User: The target is a STAS/SEC14 domain-containing protein from an unclassified Sphingomonas, possibly just one domain of it: MAALFMPPPKLDMMVQWRPSHLRTATFVCGLDNATGTVRCTGGGIWREADAQLYFDQQTKIVAEARRRFGALRVFIDVRDWVVENEQSVLQFCAMNAQIYSAADRLAAIVKSSADKQHPRTALAVGIRESFVSPNAAEMWLQAYS

The starting design is a 66-residue minibinder: MLEKLLLKIQKELKDLEDYYESKGDFKNADATKKIIREGMDIYDEEGDVEKAIKIGSEFLEKVEKN

Predicted starting complex, target first:
């Protein structure tokens, strides 16, 4: 058992974007009832339309998570995720500021330590910590009860 | 097994940070937050669980003696 805390969680799946020739962006988000955690994975190149779809869906997912769990913990894997341009990064940050609050616990998993230092990581608003290790992100989320 | 000890230490540090904040002791709250970050960075980037444990546990021991 190399994983610190658990085997892959069972998710109550809320959203899974279908790939198509018109959209290469991916997004998967589910609720982990065992740990009270919203678990998301974003991938591909996201454009303005993708950000808007995300905003509409994530707002509802977060509302459901708050209703079920009270406190909000979010595990966000964005190692394969790219936002198309800087304007889209700013739009995405503004959307996340509307979705999340200062009390929420967000852990983002990024590809490298250099990405942790990026000042416009699209998740910076409402995101409290970035990690390169999924195990470290999980530990940080579990430490904040 | 060492990761569980590190998790316990990180929880104790967070409780200590919250305690300092509740008292308005923001200098010590910030110092505690820095220790939390240092331990998590070591675990996250180096994987050195024992070093992360040592940093957190030594800080907690110092606080208990004072």
């Amino acid at each position: 058992m190399a994983a610190l805390f658990m085997p892959p969680p069972k998710l109550d799946m809320m959203v899974q974007w279908r790939p198509s020739h018109l959209r290469t962006a991916t997004f998967v988000c589910g609720l982990d009832n065992a740990t009270g955690t919203v678990r998301c994975t974003g991938g591909g190149i996201w454009r303005e339309a993708d950000a808007q779809l995300y905003f509409d869906q994530q707002t509802k997912i977060v509302a459901e998570a708050r209703r079920r769990f009270g406190a909000l913990r979010v595990f966000i894997d964005v190692r394969d995720w790219v936002v198309e341009n800087e304007q889209s990064v700013l739009q995405f940050c503004a959307m996340n500021a509307q979705i999340y609050s200062a009390a929420d616990r967000l852990a983002a998993i990024v590809k490298s330590s250099a990405d942790k230092q990026h000042p416009r990581t699209a998740l910076a608003v409402g995101i409290r910590e970035s990690f390169v290790s999924p195990n470290a992100a999980e530990m940080w989320l579990q430490a904040y009860s | 097994m060492l990761e569980k000890l590190l998790l316990k230490i990180q929880k104790e540090l967070k409780d200590l940070e919250d305690y300092y904040e509740s008292k308005g002791d923001f200098k010590n709250a910030d110092a505690t937050k820095k220790i939390i970050r240092e331990g998590m960075d070591i675990y996250d980037e180096e994987g050195d669980v024992e070093k992360a444990i040592k940093i957190g546990s030594e800080f907690l021991e110092k606080v208990e003696k004072n």

Where do they meet?

Reply: The binder's first helix lies against target Met139, Gln142, Ala143 and Tyr144. Its second helix covers target Ala136 and Trp140 and reaches a more polar area around target Lys116, Glu129 and Ser133. All structures and outcomes here are inferred from a model's predictions, not measured.

User: What happens with glutamate in place of the binder's Lys4, phenylalanine in place of both Leu6 and Lys14, and lysine in place of Arg37?

Reply: In the first helix, Lys4 has no steady contact, Leu6 touches target Met139, and Lys14 rests on target Tyr144 near Arg105. In the second, Arg37 pairs with target Glu129 near Lys116. The variant scores above the start and is carried forward. Phe14 lies on target Ala143 and Tyr144, and binder Asp18 gains a hydrogen bond to that tyrosine. Added nonpolar contact and less repulsion between positive charges may help, though no substitution is isolated.

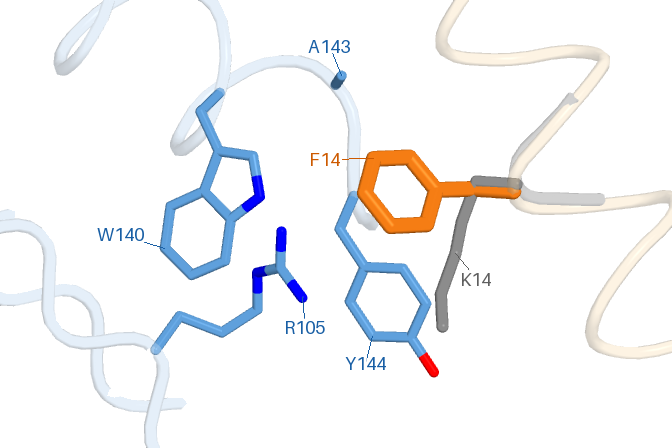
Phenylalanine (orange) in place of Lys14 (gray), with target Arg105, Trp140, Ala143 and Tyr144 in blue. In every panel, a dashed line is a polar contact in that particular model; a bond that most other predictions lack is treated as absent in the text.

User: And methionine in place of Phe6, arginine in place of Met40 and asparagine in place of Glu45?

Reply: Phe6 touches target Met139, Met40 nestles against target Ala136, Met139 and Trp140, and Glu45 forms a salt bridge with target Lys116. This scores far below the best design so far. There is no reliable placement to examine, but arginine's charge probably suits that hydrophobic patch poorly.

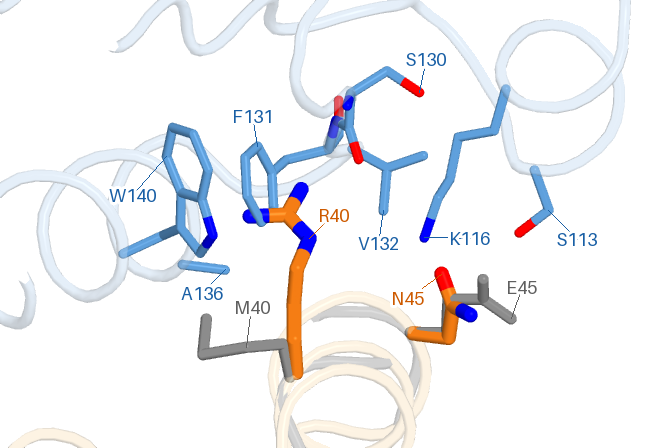
Arginine in place of Met40 and asparagine in place of Glu45, overlaid on the earlier pose near target Lys116, Ala136 and Trp140.

User: What about leucine in place of Phe6 and isoleucine in place of Gln10?

Reply: Phe6 sits on target Met139, while Gln10 only grazes target Ala143. The pair scores above the best design so far and takes over. Leu6 keeps the methionine contact, Ile10 settles onto the alanine, and binder Phe14 now reaches target Trp140. Together they seem to make a more continuous hydrophobic face.

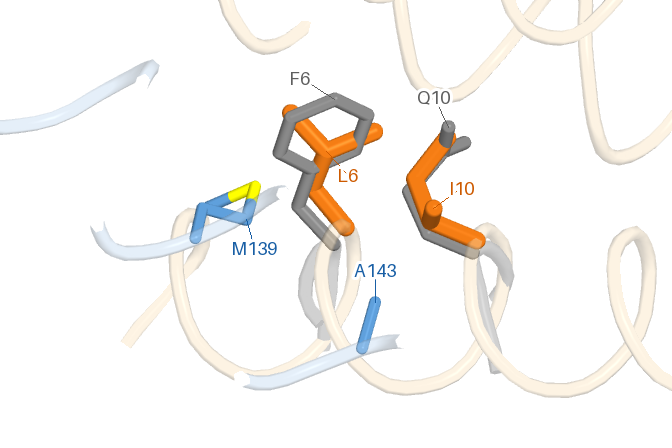
Leucine in place of Phe6 and isoleucine in place of Gln10, with target Met139 and Ala143.

User: Phenylalanine in place of Leu6, with leucine in place of Lys11?

Reply: Leu6 contacts target Met139, and Lys11 target Ala143. The result scores far below the best design so far. Both contacts persist, but binder Ile10, Phe14 and Met40 lose touch with target Ala143, Trp140 and Met139 respectively, suggesting that the surrounding fit loosens.

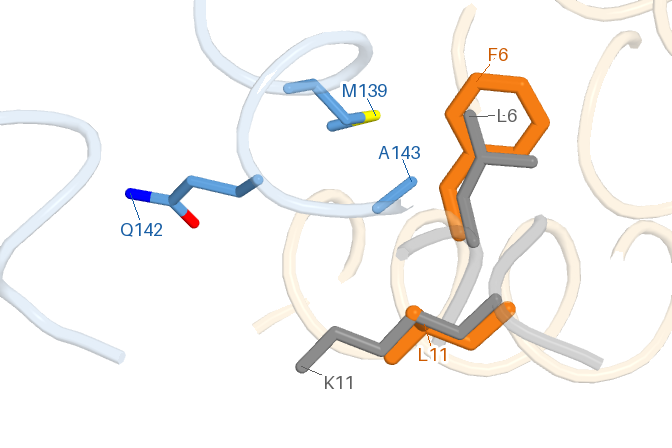
Leucine in place of Lys11 and phenylalanine in place of Leu6, with target Met139, Gln142 and Ala143.

User: How about lysine in place of both Phe14 and Glu64, and asparagine in place of Asp15?

Reply: Phe14 lies against target Arg105, Trp140, Ala143 and Tyr144; the other two make no lasting contact. This variant scores below the best design so far. Lys14 hydrogen-bonds to the backbone of target Trp140 and keeps every partner except Arg105. A neutral ring likely suits this aromatic spot beside a positive charge better.

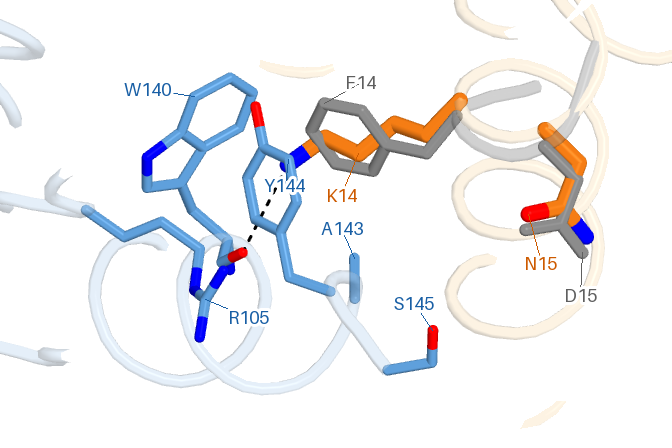
Lysine in place of Phe14 and asparagine in place of Asp15, with target Arg105, Trp140 and Tyr144.

User: Isoleucine in place of Leu7, glutamine in place of Lys11, arginine in place of Lys37 and glutamate in place of Asp44?

Reply: Leu7 spans target Met139, Gln142 and Ala143, Lys11 shares that alanine, and Lys37 brushes target Glu129. Asp44 pairs with target Lys116 and hydrogen-bonds to the target backbone at Val132 and Ser133. The combination scores far below the best design so far. Ile7 loses target Gln142, yet Glu44 keeps aspartate's partners and Arg37 adds polar bonds, so the contacts hardly explain so large a drop.

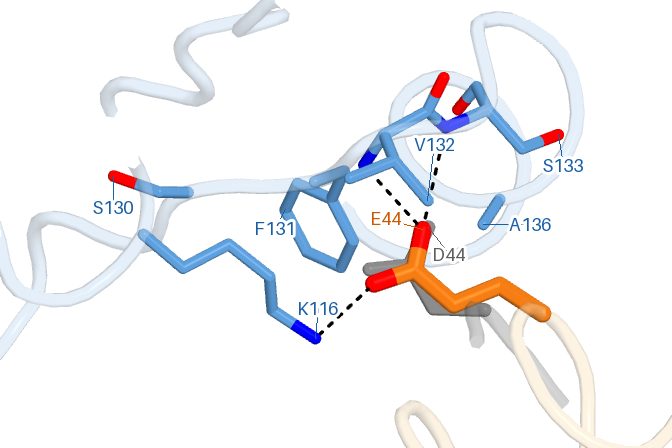
Glutamate in place of Asp44, with target Lys116, Val132 and Ser133.

User: What of tryptophan in place of Glu3, glutamine in place of Leu7, methionine in place of Ile10 and isoleucine in place of Lys11?

Reply: Glu3 touches target Met139, Leu7 spans target Met139, Gln142 and Ala143, and the other two meet that alanine. Against the best design so far, this scores far below. Gln7 retains only target Met139, and Met10 leaves target Ala143. Thinner hydrophobic cover on the target helix is a plausible cause.

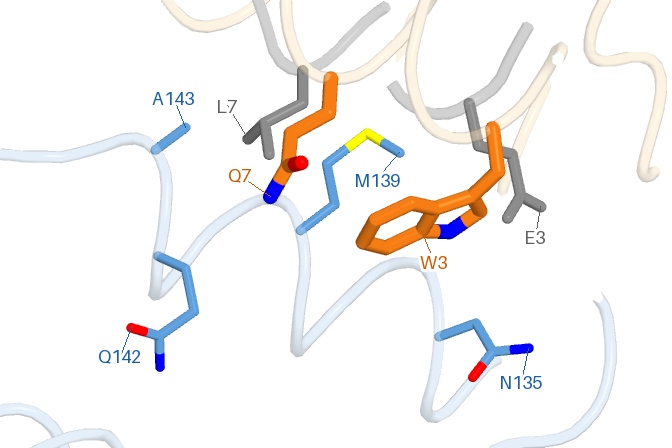
Tryptophan in place of Glu3 and glutamine in place of Leu7, with target Met139, Gln142 and Ala143.

User: And isoleucine in place of both Glu3 and Leu7?

Reply: Both contact target Met139, with Leu7 also reaching target Gln142 and Ala143. The variant scores below the best design so far. Ile3 only skims the methionine, and Ile7 touches nothing else. Isoleucine is as hydrophobic as leucine but branches nearer the backbone, so shape may matter at position 7.

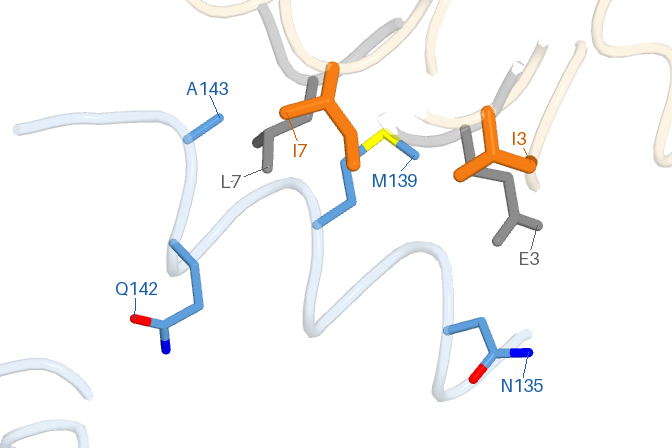
Isoleucine in place of Leu7 and Glu3, with target Met139, Gln142 and Ala143.

User: Isoleucine in place of Lys11, with glutamate in place of Asp44?

Reply: Lys11 rests on target Ala143, and Asp44 links target Lys116 to the loop at Val132 and Ser133. Together they score far below the best design so far. Both positions keep their partners, but binder Leu7 slips off target Met139. Glutamate's extra carbon or isoleucine's branching might nudge the helices out of position.

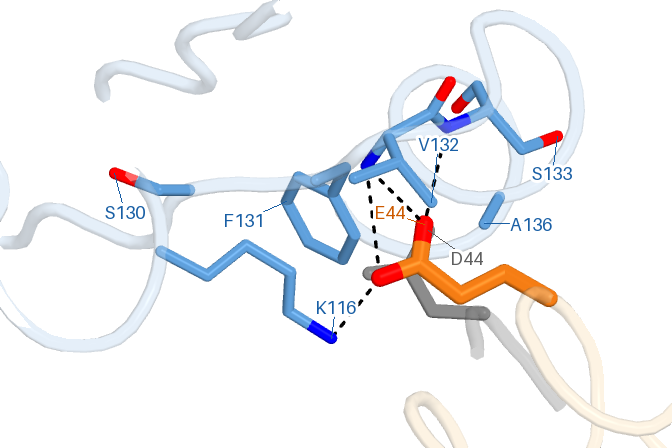
Glutamate in place of Asp44, beside target Lys116, Phe131, Val132 and Ser133.

User: What about tyrosine in place of Lys11 and isoleucine in place of Asp44?

Reply: Again Lys11 starts on target Ala143, and Asp44 on target Lys116 and the loop. This scores far below the best design so far, and the binder's placement is uncertain. Isoleucine's side chain can form neither a salt bridge nor hydrogen bonds, which probably contributes.

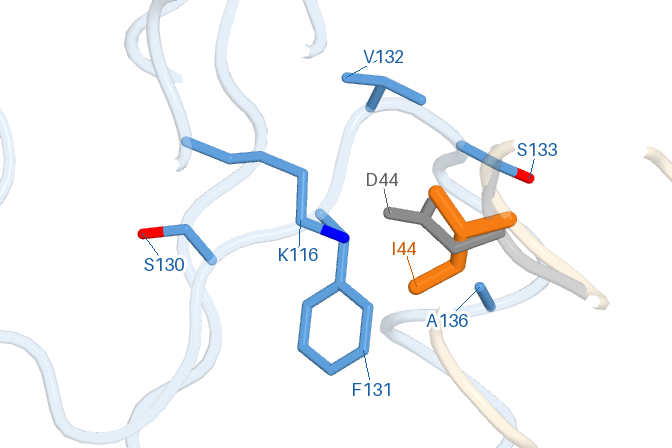
Isoleucine in place of Asp44, overlaid on the earlier pose near target Lys116, Val132 and Ser133.

User: Methionine in place of Ile10 and glutamate in place of Phe26?

Reply: Ile10 contacts target Ala143, while Phe26 has no steady partner on the target. The variant scores about level with the best design so far and is not adopted. Met10 only brushes the alanine, so position 10 appears to tolerate a looser nonpolar contact.

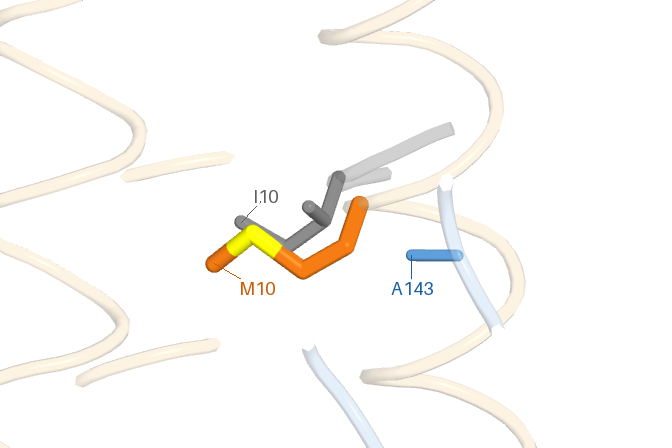
Methionine in place of Ile10, with target Ala143.

User: How about valine in place of Glu3, glycine in place of Phe14, asparagine in place of Asp41 and aspartate in place of Glu45?

Reply: Glu3 meets target Met139, Phe14 covers the patch around target Trp140 and Tyr144, and Asp41 and Glu45 both pair with target Lys116. The set scores far below the best design so far. Asn41 and Asp45 still engage the lysine, but Gly14 scarcely reaches target Ala143. Losing the ring is a likely cost, and glycine also tends to destabilize helices.

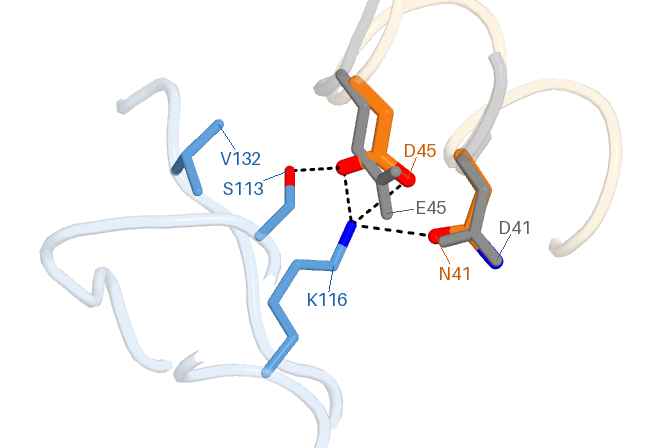
Aspartate in place of Glu45 and asparagine in place of Asp41, with target Ser113, Lys116 and Val132.

User: Proline in place of Leu6, isoleucine in place of Lys11 and aspartate in place of Glu45?

Reply: The original residues contact target Met139, Ala143 and Lys116 respectively. This variant scores far below the best design so far. No dependable arrangement emerges; proline, lacking a backbone amide hydrogen, may disrupt the first helix.

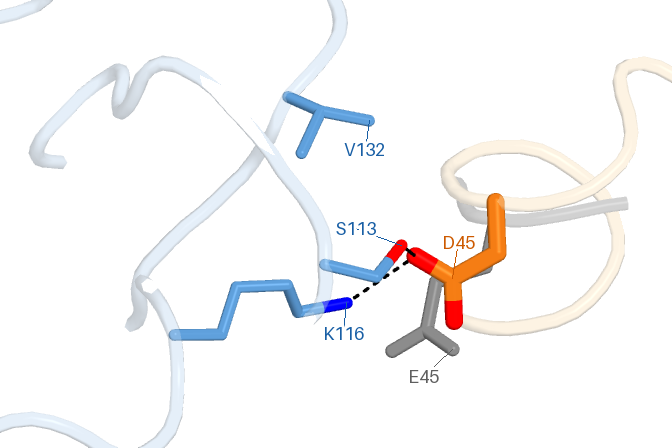
Aspartate in place of Glu45, with target Ser113, Lys116 and Val132.

User: And phenylalanine in place of Leu7, asparagine in place of Lys37 and lysine in place of Asp41?

Reply: Leu7 spans target Met139, Gln142 and Ala143, Lys37 grazes target Glu129, and Asp41 pairs with target Lys116. Scoring above the best design so far, this variant replaces it. Phe7 keeps all three partners, binder Glu4 picks up target Met1, Asn37 stays marginal, and Lys41 has no steady contact. The larger ring may cover the target helix better, and the salt bridge from position 41 looks dispensable.

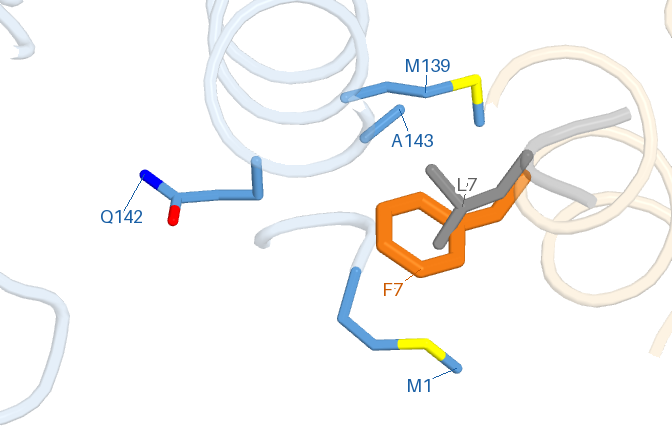
Phenylalanine in place of Leu7, with target Met1, Met139, Gln142 and Ala143.

User: What about leucine in place of both Glu3 and Asp44, and valine in place of both Phe7 and Asp18?

Reply: Glu3 skims target Leu4 and Met139, Asp44 holds target Lys116 and the loop, Phe7 covers the target helix, and Asp18 hydrogen-bonds to target Tyr144. The result scores far below the best design so far. With no trustworthy pose, lost polar bonds and a smaller side chain at position 7 are only plausible explanations.

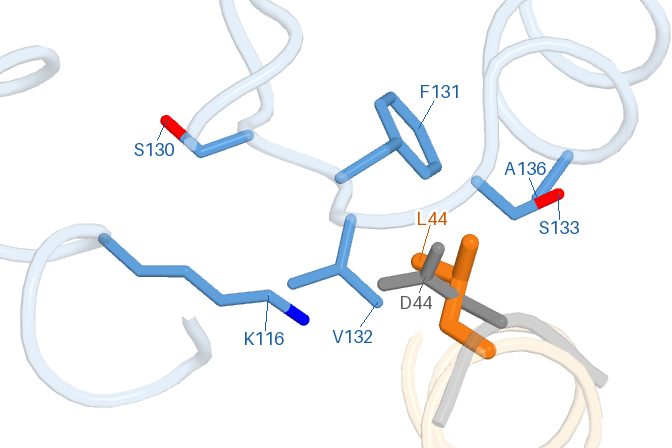
Leucine in place of Asp44, overlaid on the earlier pose near target Lys116, Val132 and Ser133.

User: Lysine in place of Phe7, with glutamate in place of Asp18?

Reply: Phe7 lies on target Met139, Gln142 and Ala143, and Asp18 bonds to target Tyr144. The pair scores far below the best design so far. Lys7 misses the alanine, Glu18 loses the tyrosine, and binder Glu4 leaves target Met1. The first helix probably sits less securely at both ends.

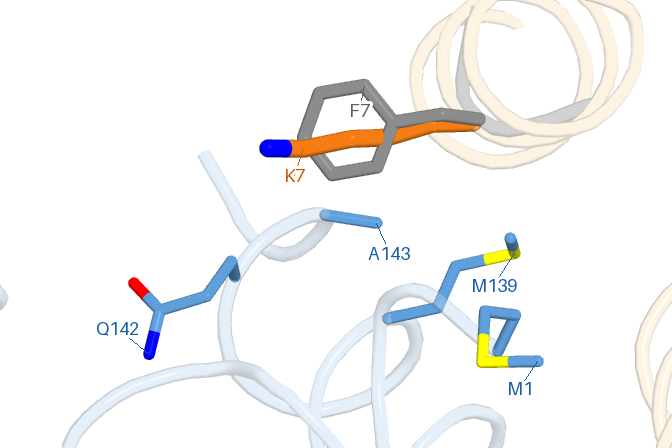
Lysine in place of Phe7, with target Met1, Met139, Gln142 and Ala143.

User: Which design is best overall?

Reply: The variant that introduces Phe7, which scores far above the start and has a confidently predicted interface. It carries Glu4, Phe7, Ile10, Phe14, Asn37 and Lys41 as its substitutions: MLEELLFKIIKELFDLEDYYESKGDFKNADATKKIINEGMKIYDEEGDVEKAIKIGSEFLEKVEKN

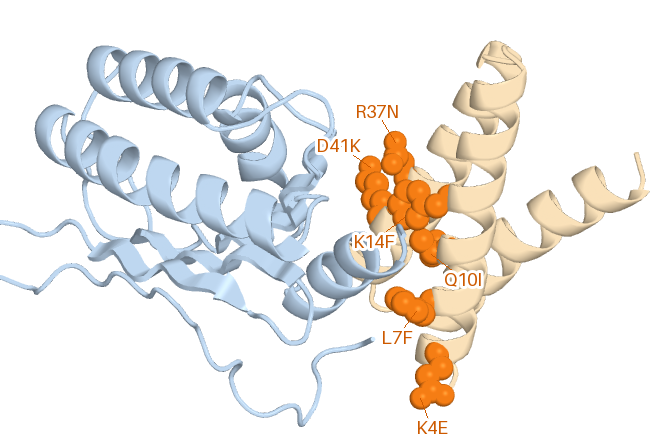
The whole final complex, with the target pale blue, the binder pale orange and side chains that differ from the start as orange spheres.

User: What does this target want from a binder?

Reply: On the binder's first helix, the predictions favor a hydrophobic face: leucine at 6 and phenylalanine at 7 over target Met139, a nonpolar residue at 10 by target Ala143, and phenylalanine at 14 against target Trp140 and Tyr144. Binder Asp18 adds a hydrogen bond to that tyrosine. Keeping binder Lys11 is also favored, since every variant replacing it scores far lower, though its contacts do not show why.

On the second helix, they favor Met40 and Tyr43 against target Ala136 and Met139, and a short acid, Asp44, joining target Lys116 to the loop backbone, with binder Glu45 pairing with the same lysine. Positions 37 and 41 appear not to need salt bridges.

The predictions disfavor polar, charged or beta-branched residues at 7, lysine or glycine at 14, arginine at 40, a longer or nonpolar side chain at 44, and proline in the first helix. Because every variant combines substitutions, each of these preferences remains an inference.